Q: The target is human lysosomal thioesterase PPT2: SYKPVIVVHGLFDSSYSFRHLLEYINETHPGTVVTVLDLFDGRESLRPLWEQVQGFREAVVPIMAKAPQGVHLICYSQGGLVCRALLSVMDDHNVDSFISLSSPQMGQYGDTDYLKWLFPTSMRSNLYRICYSPWGQEFSICNYWHDPHHDDLYLNASSFLALINGERDHPNATVWRKNFLRVGHLVLIGGPDDGVITPWQSSFFGFYDANETVLEMEEQLVYLRDSFGLKTLLARGAIVRCPMAGISHTAWHSNRTLYETCIEPWLS
The starting design is an antibody Fv: VH: QVQLVQSGAEVKKPGSSVKVSCKASGGTFSDYAISWVRQAPGQGLEYLGYIIPIFGTANYNEKFKGRVTITADKSTSTAYMELSSLRSEDTAVYYCARHLYDILTGDAFDIWGQGTMVTVSS VL: DVVMTQSPLSLPVTLGQPASISCRSSQSLVWSHGNTFLNWFQQRPGQSPRRLIYKVSNRDSGVPDRFSGSGSGTDFTLKISRVEAEDVGVYYCMQGTHEPYTFGQGTKLEIK

Predicted complex (target, then binder):
């Protein structure tokens, strides 16, 4: 039988968005127990990411306990950051495949539709004034806002991303790295036509330098220092990169070719 | 200047469905969420849910989940609320309201439609 | 669901005199540092609700200075410094911090 699959949704999202993904899994892996966690839906997805991590942790514990052989995580968009933090804070997780579906793993620096809706008078060049304040850090989108032109503010103010990336000293960093390294595979999915994740290479742990030139994962300081285990995972052969062009942000979980190519092989 | 204009009053029998429309003018429809609130005769206000037309996503008050459907048609700048399996206690004025505020300034219903009376009687 | 309790439910007031309406929530309405999504609405007879106050104390555009809001946490107050004839109607508090959004029962303001 197949390992259970836990699905974690993104910003302003719900379990209904994954109906096609559930169909694909049922067709290729019949009998697989799939749980799409119905927490922090809609506006609640703006709650601080540490609050969301705590709530999702409570929900996954009983699922993991019933599956001693392990589970898989499929985590979409903002949900991929929640899942990465889960893997860091849980010393007893049994996750085999962590599938990150177009998630802003190194942060976000784009004028997205969500950003326009939440901050209609703001642009990416000035949002740092809001996000790098105690007020701003109380909202999830600001927890992973990463302005490459204000890196000093990011490093000092980020209550989430700079911590889970090991970009700021933290007493739990060694333990978080150890926990994260328990994952069997890290499957990174994303593409240039996403339209929301900016730069799209954030889904592969790439990000802008100060000139908005994208540095790939292996050029990032957090990789070179192995701050949370990326270098170790890559050396172990545990990182799978699955880029795919032609897929918009809301279509990742409803594209059959994407599923068959990038997700299906990792659902043992 | 945004205005919300709702469809006219309806009389329905128990067990049937009603679909109320809310047409927006004076702005880009996809720039804001449309919320639905009802008010039974002589009673207070009760929130039903909202839709964000730019994303096509709806969120519902759990109390009404399964009976209410909120949709939007961007081409006509119109939001819809459909309530099924009508009962006499569903008799109320149904309002649509704009849910636009920047989270910096507040989360509130600043523009309201004129209301649509729905009467459920046998 | 967060329960919003208003008092009084009926408020007869002499023209030109002050009025005060209390709203209490069953849970804290604080979202974050200084962000408390407590709103006040006015519904004049035969009309749709109109927002008066947002985030506890901020008057909406076009709302007269005689309306003011205050409070914190779970206890909130709407004050009208001098009641005018046009102020007749029902006043509702509403919380936007917790889903589902919920309203108080309403306070009917009348001129005696």
């Amino acid at each position: 039988s197949y390992k259970p699959v836990i699905v974690v949704h993104g910003l302003f999202d719900s379990s209904y968005s994954f109906r096609h993904l559930l169909e694909y899994i049922n067709e290729t892996h019949p009998g697989t127990v799939v749980t799409v966690l119905d927490l922090f839906d809609g506006r609640e997805s703006l709650r601080p990411l540490w609050e969301q991590v705590q709530g999702f942790r409570e929900a996954v514990v009983p699922i993991m306990a019933k599956a001693p052989q392990g589970v898989h995580l499929i985590c979409y968009s903002q949900g991929g950051l929640v899942c990465r933090a889960l893997l860091s804070v849980m010393d007893d997780h049994n996750v085999d495949s962590f599938i990150s579906l177009s998630s802003p793993q190194m942060g976000q620096y784009g004028d997205t539709d969500y950003l326009k809706w939440l901050f209609p008078t703001s642009m990416r060049s000035n949002l740092y004034r809001i996000c790098y304040s105690p007020w701003g850090q109380e909202f999830s989108i600001c927890n992973y806002w990463h302005d490459p032109h204000h890196d000093d503010l990011y490093l000092n103010a980020s209550s989430f991303l700079a911590l889970i990336n090991g970009e700021r000293d933290h007493p739990n960093a060694t333990v978080w790295r150890k926990n994260f390294l328990r994952v069997g595979h890290l499957v990174l999915i994303g593409g240039p036509d996403d339209g929301v994740i900016t730069p799209w290479q954030s889904s592969f742990f790439g990000f802008y330098d100060a000139n908005e030139t994208v540095l790939e994962m292996e050029e990032q300081l957090v990789y070179l220092r192995d701050s949370f285990g990326l270098k170790t995972l890559l050396a172990r052969g545990a990182i799978v990169r699955c880029p795919m062009a032609g897929i918009s942000h809301t279509a990742w979980h409803s594209n059959r070719t994407l599923y068959e190519t990038c997700i299906e092989p990792w659902l043992s | 200047q945004v205005q919300l204009v709702q469809s006219g009053a309806e009389v329905k029998k128990p067990g049937s469905s009603v679909k109320v429309s809310c047409k927006a003018s004076g702005g880009t429809f996809s720039d804001y969420a449309i919320s639905w609130v009802r008010q039974a005769p002589g009673q207070g206000l009760e929130y039903l849910g909202y839709i964000i037309p730019i994303f096509g996503t709806a969120n519902y008050n759990e109390k009404f989940k399964g009976r209410v459907t909120i949709t939007a048609d961007k081409s006509t700048s119109t939001a819809y609320m459909e309530l099924s399996s009508l009962r006499s206690e569903d008799t109320a004025v149904y309002y649509c309201a704009r849910h636009l505020y920047d989270i910096l300034t507040g989360d509130a219903f600043d523009i309201w439609g004129q209301g649509t009376m729905v009467t459920v009687s046998s | 669901d967060v329960v919003m309790t208003q008092s009084p439910l009926s408020l007869p007031v002499t023209l030109g005199q002050p009025a005060s309406i209390s709203c209490r929530s069953s849970q804290s309405l604080v979202w974050s540092h200084g962000n408390t999504f407590l709103n006040w609405f006015q519904q004049r007879p035969g009309q749709s609700p109109r927002r008066l106050i947002y985030k506890v104390s901020n008057r909406d555009s076009g709302v007269p200075d005689r309306f003011s809001g205050s409070g914190s946490g779970t206890d909130f107050t709407l004050k009208i410094s001098r009641v005018e004839a046009e102020d007749v109607g029902v006043y509702y508090c509403m919380q936007g911090t917790h889903e589902p959004y919920t309203f108080g029962q309403g306070t009917k303001l009348e001129i005696k």
How does it sit on the target?

A: It has no reliably predicted placement. All structures here, and all gains, losses and ties, are computed rather than measured. Numbering is sequential along each chain; antibody residues are marked VH or VL, and the rest belong to PPT2. The parent is the best design so far.

Q: Do VH Asp31Phe, VH Ile103Glu and VH Asp107Tyr together make the association less stable?

A: No, predicted stability is equally poor. Two CDR acids become aromatic and a hydrophobic residue becomes acidic, but no dependable pose emerges. The start remains the parent.

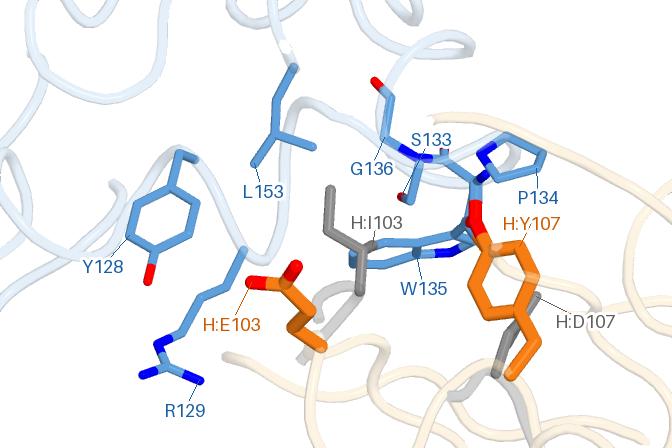
VH Ile103Glu and VH Asp107Tyr near Arg129 and Trp135, with old side chains gray, new ones orange and target residues blue. Here and below, any dashes link polar atoms that lie close in one sampled model; some don't hold up in repeat predictions, and the text doesn't count them.

Q: Do VH Tyr101Phe and VL Ser32Arg reduce the hold on the target?

A: No, the modelled hold is just as poor. Removing a CDR-H3 hydroxyl and adding a CDR-L1 positive charge leaves the placement unresolved, so the parent stays.

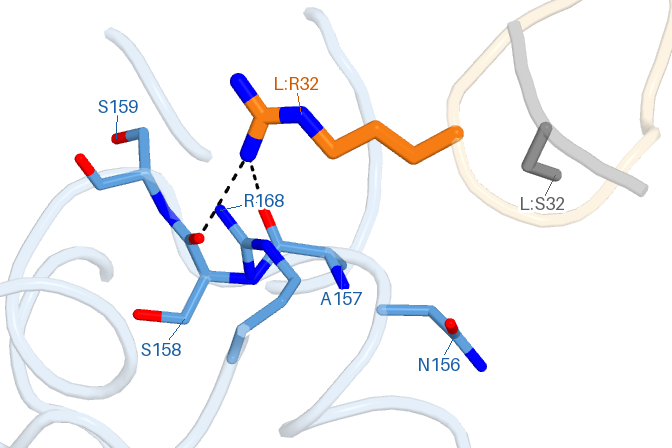
VL Ser32Arg with target Asn156, Ala157, Ser159 and Arg168.

Q: Will the target be bound less tightly after VH Tyr101Phe, VH Asp107Tyr and VL Ser32Arg?

A: No, the prediction is as weak as before. Even with an aromatic ring replacing the CDR-H3 acid, there are no trustworthy contacts to interpret. Nothing carries forward.

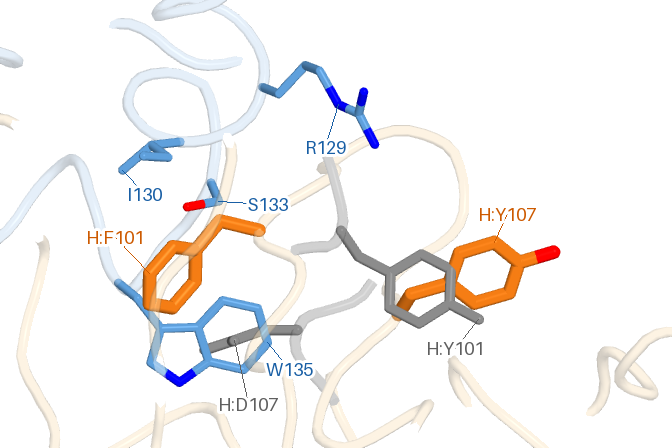
VH Tyr101Phe and VH Asp107Tyr with target Arg129, Ile130 and Trp135.

Q: Is a design with VH His99Val, VH Asp107Tyr, VH Ile111Val, VL Ser32Arg and VL Tyr101Arg a tighter or looser binder than the parent?

A: Tighter, by prediction, and it becomes the parent. A defined pose appears. VL Arg101 in CDR-L3 lies against Trp135, which VH Val99 and VH Tyr107 in CDR-H3 graze. VL Arg32 rests on Asn156, Ala157 and Ser159 despite the like charge of nearby Arg168, while VH Val111 makes no lasting contact.

Surrounding the large tryptophan ring plausibly anchors the antibody. VH Tyr107 and VL Arg32 do not rescue the previous design, so the other substitutions probably contribute, but none is isolated.

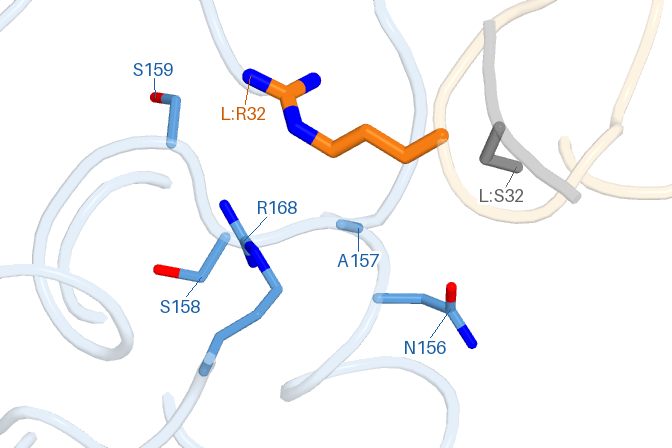
VL Ser32Arg beside target residues Asn156 to Ser159 and Arg168.

Q: Does VH Leu104Tyr retain, exceed or fall short of the parent's binding?

A: It retains the predicted binding, and the parent stays. The CDR-H3 leucine only brushes Arg129, whereas the larger tyrosine lies against Tyr128 and Arg129. The CDR-H2 backbone gains hydrogen bonds to Tyr114, but VH Tyr50 loses its grip on Trp135, so gains and losses may cancel.

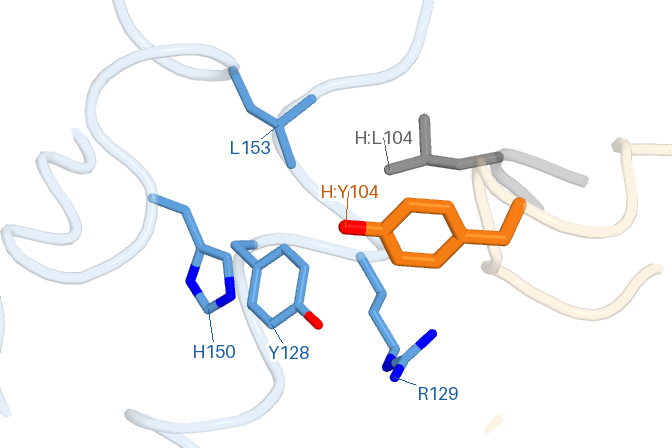
VH Leu104Tyr with target Tyr128 and Arg129.

Q: Were the binder to carry VH Ala58Val, VH Tyr101Phe and VL Glu99Trp, how would it fare?

A: It is predicted on par with the parent and is not adopted. VH Val58 in CDR-H2 forms a backbone hydrogen bond to Arg47, and VL Trp99 in CDR-L3 skims Glu138; neither old residue has a steady contact. VH Phe101 trades a faint touch on Arg129 for packing against Ile130 and Trp135. However, the pose shifts, and VH Tyr50 loses its bond to the Trp135 backbone and its contact with Phe139, perhaps offsetting the gains.

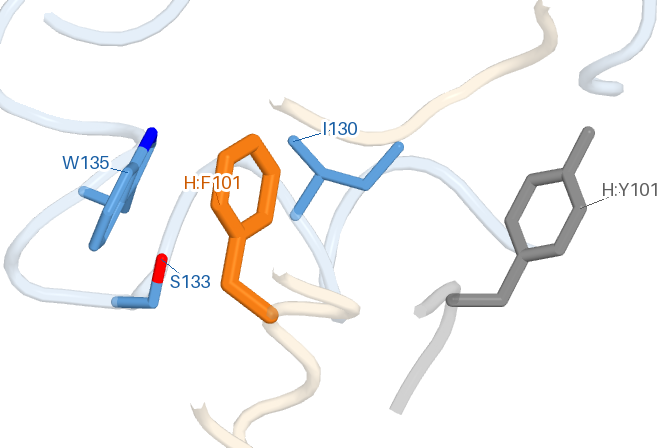
VH Tyr101Phe with target Ile130, Ser133 and Trp135.

Q: Do VH Val99Thr, VH Ile103Glu and VH Ala108Gly make the association less stable?

A: Yes, computed stability falls, so the parent stays. In the parent, VH Val99 lightly touches Trp135, VH Ile103 grazes Arg129 and Ser133, and VH Ala108 has no steady partner. After the substitutions, no reliable pose remains. A more polar, more flexible CDR-H3 may cradle Trp135 poorly, though no single substitution can be blamed.

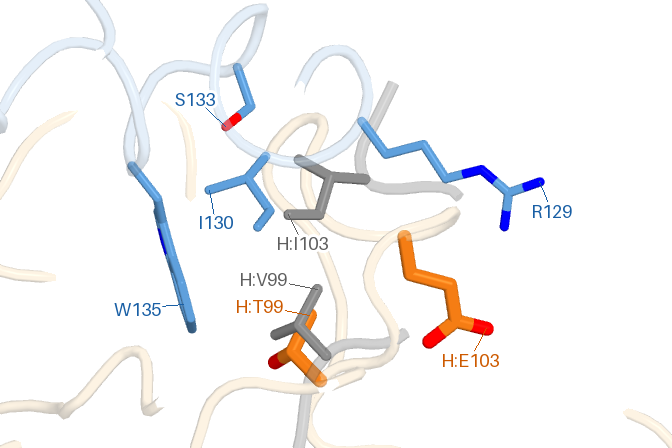
VH Ile103Glu and VH Val99Thr with target Arg129, Ser133 and Trp135.

Q: Do just VH Tyr101Phe and VL Glu99Trp reduce the hold?

A: No, the predicted hold becomes far firmer, and this is the new parent. Where the tyrosine barely reaches Arg129, VH Phe101 nestles against Arg129, Ile130 and Trp135, a largely nonpolar patch that may prefer a ring without a hydroxyl. VL Trp99 packs against Glu138, replacing an unengaged acid that could repel it. VH Tyr50 also gains a hydrogen bond to Glu138, although VH Asp102 loses its salt bridge with Arg129.

Only VH Ala58Val separates this from the earlier design containing the pair, so that valine appears to cancel the benefit, possibly by shifting the pose.

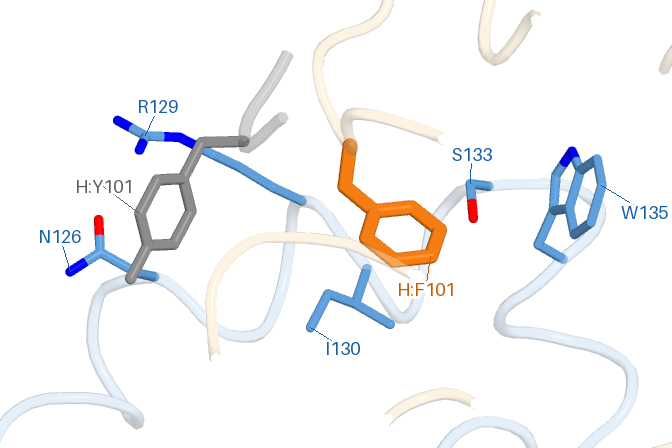
VH Tyr101Phe among target Arg129, Ile130 and Trp135.

Q: Will the target be bound less tightly after VH Thr57Ala?

A: No, about equally tightly in the model, and the parent is unchanged. This CDR-H2 residue loses Leu46 but keeps Phe139, suggesting that threonine's extra bulk and hydroxyl add little.

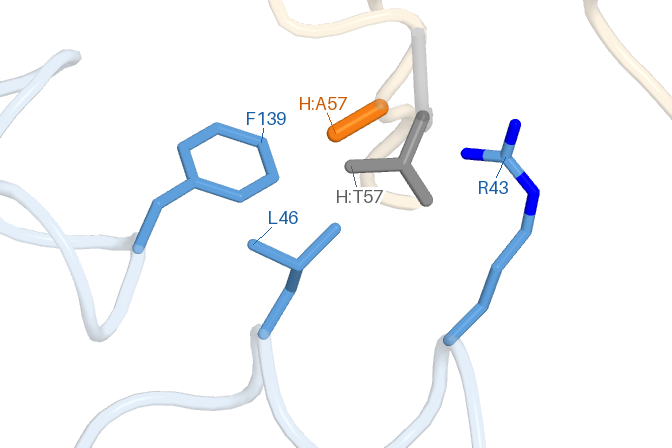
VH Thr57Ala with target Arg43, Leu46 and Phe139.

Q: Is the VL Trp99Val design a tighter or looser binder than the parent?

A: Slightly looser, as computed, so tryptophan stays. Valine still meets Glu138, but presumably covers less surface. Contacts elsewhere also rearrange: VH Asn59 switches its hydrogen bond from Arg47 to Glu138, and VH Phe109 leaves Trp135.

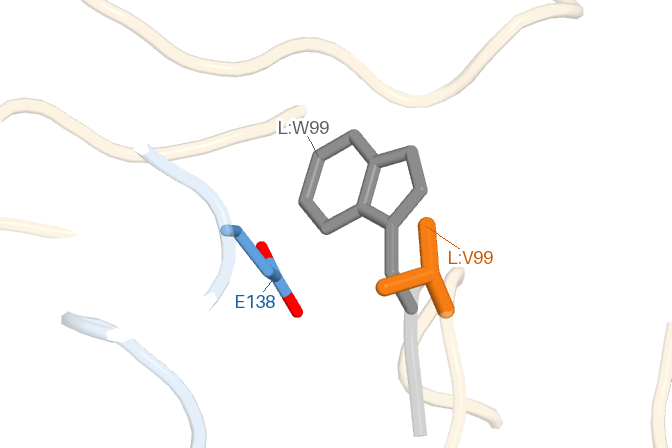
VL Trp99Val beside target Glu138.

Q: Does a design with VH Asp31Ser, VH Gly56Glu and VH Ile103Glu retain, exceed or fall short of the parent's binding?

A: It is predicted to retain it, and the parent stands. In CDR-H2, VH Glu56 forms a salt bridge with Arg43 in place of glycine's backbone hydrogen bond. VH position 31 stays unengaged, and VH position 103 goes from no steady contact to brushing Leu153. The salt bridge may only repay the cost of stripping water from its charges.

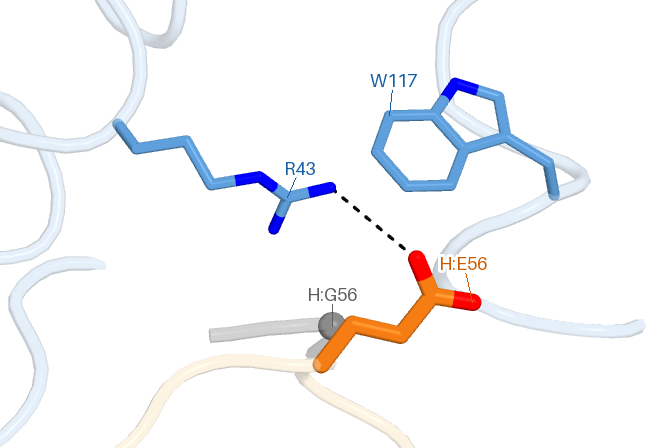
VH Gly56Glu with target Arg43 and Trp117.

Q: How would the binder fare with VH Thr57Ala, VH Ile103Glu and VL His33Asp?

A: Better than the parent, the prediction says, and all three carry forward. VH Ala57 again keeps Phe139 and loses Leu46, while VH position 103 has no stable contact before or after. In CDR-L1, VL His33 packs against Leu153 and Asn156, whereas aspartate merely grazes Asn156.

These local contacts do not explain the gain, which may arise elsewhere: VL Trp31 reaches Gln137, VL Arg32 hydrogen-bonds to the Ala157 backbone, and framework VH Lys74 to that of Leu118. The two VH substitutions also occur in neutral designs, making VL Asp33 a plausible but unproven cause.

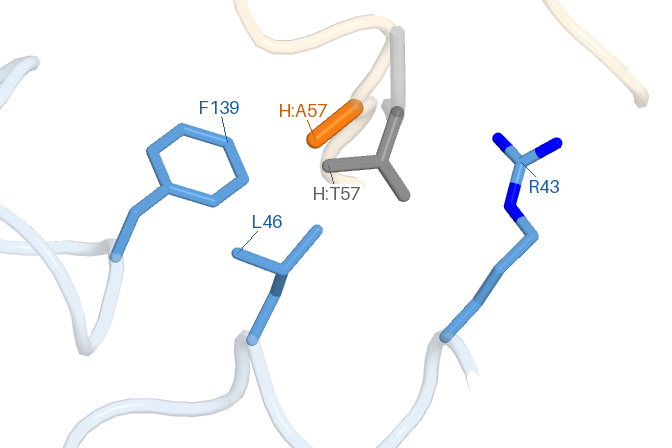
VH Thr57Ala near target Leu46 and Phe139.

Q: Do VH Tyr50His and VL His98Asn make the association less stable?

A: No, modelled stability is about the same, and the parent stays. VH His50 in CDR-H2 keeps tyrosine's packing on Trp135 but loses Phe139 and the hydrogen bonds to Glu138 and the Trp135 backbone. VL position 98 in CDR-L3 skims Glu138 either way. New packing elsewhere, on Met123, Leu46 and Phe119, may compensate.

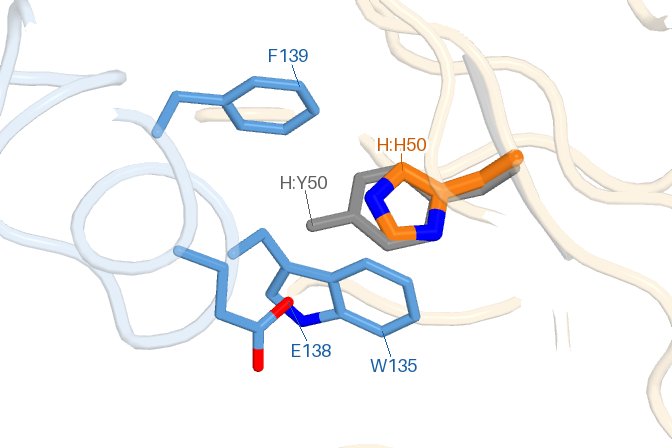
VH Tyr50His with target Trp135, Glu138 and Phe139.

Q: Do VH Ile52Ser and VL Arg32Trp reduce the hold?

A: Yes, the predicted hold is reduced, and neither is kept. VH Ile52 in CDR-H2 spans Ile130 and Phe139, but the small, polar serine reaches only Phe139. VL Trp32 keeps Ser159 and trades Asn156 and Ala157, including the backbone hydrogen bond, for Leu163 and Arg168. Lost packing and hydrogen bonding may outweigh any relief of charge repulsion, though either substitution could be responsible.

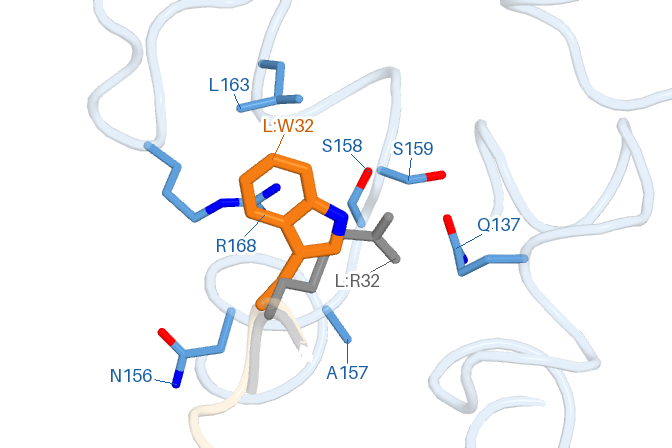
VL Arg32Trp with target Ala157, Ser159, Leu163 and Arg168.

Q: Which design is best overall?

A: The current parent, predicted to bind far better than the start. Its VH carries Thr57Ala, His99Val, Tyr101Phe, Ile103Glu, Asp107Tyr and Ile111Val, and its VL carries Ser32Arg, His33Asp, Glu99Trp and Tyr101Arg.
Its sequences are: VH: QVQLVQSGAEVKKPGSSVKVSCKASGGTFSDYAISWVRQAPGQGLEYLGYIIPIFGAANYNEKFKGRVTITADKSTSTAYMELSSLRSEDTAVYYCARVLFDELTGYAFDVWGQGTMVTVSS VL: DVVMTQSPLSLPVTLGQPASISCRSSQSLVWRDGNTFLNWFQQRPGQSPRRLIYKVSNRDSGVPDRFSGSGSGTDFTLKISRVEAEDVGVYYCMQGTHWPRTFGQGTKLEIK

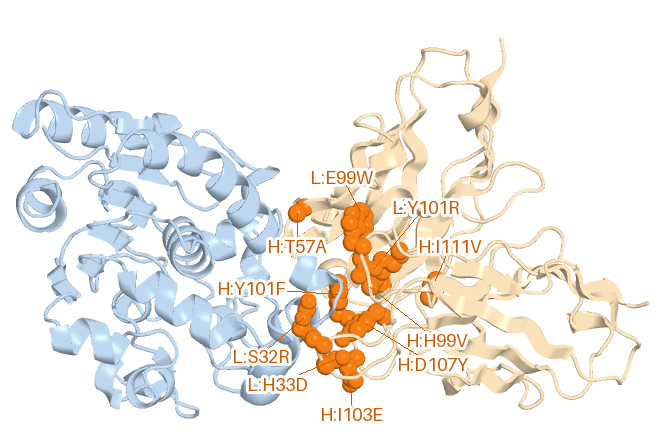
The final complex, with PPT2 pale blue, the antibody pale orange and side chains differing from the start as orange spheres.

Q: What does this target want from a binder?

A: The predictions favor a mostly aromatic, nonpolar enclosure for Trp135, built from VH Tyr50, VH Val99, VH Phe101, VH Tyr107, VH Ala108 and VH Phe109. VL Arg101 completes it and forms a salt bridge with Glu138, against which bulky VL Trp99 does slightly better than valine. Hydrophobic VH Ile52, VH Ile54 and VH Phe55 cover the patch around Ile130 and Phe139. VL Trp31 lays its ring against Pro134 and Gln137, while VL Arg32 supplies reach and a hydrogen bond to the Ala157 backbone.

VH position 57 can be small, and an added salt bridge to Arg43 brings no evident gain in the combination tried. The predictions argue against valine at VH position 58, against combining polar substitutions with glycine in CDR-H3, and against pairing serine at VH position 52 with tryptophan at VL position 32.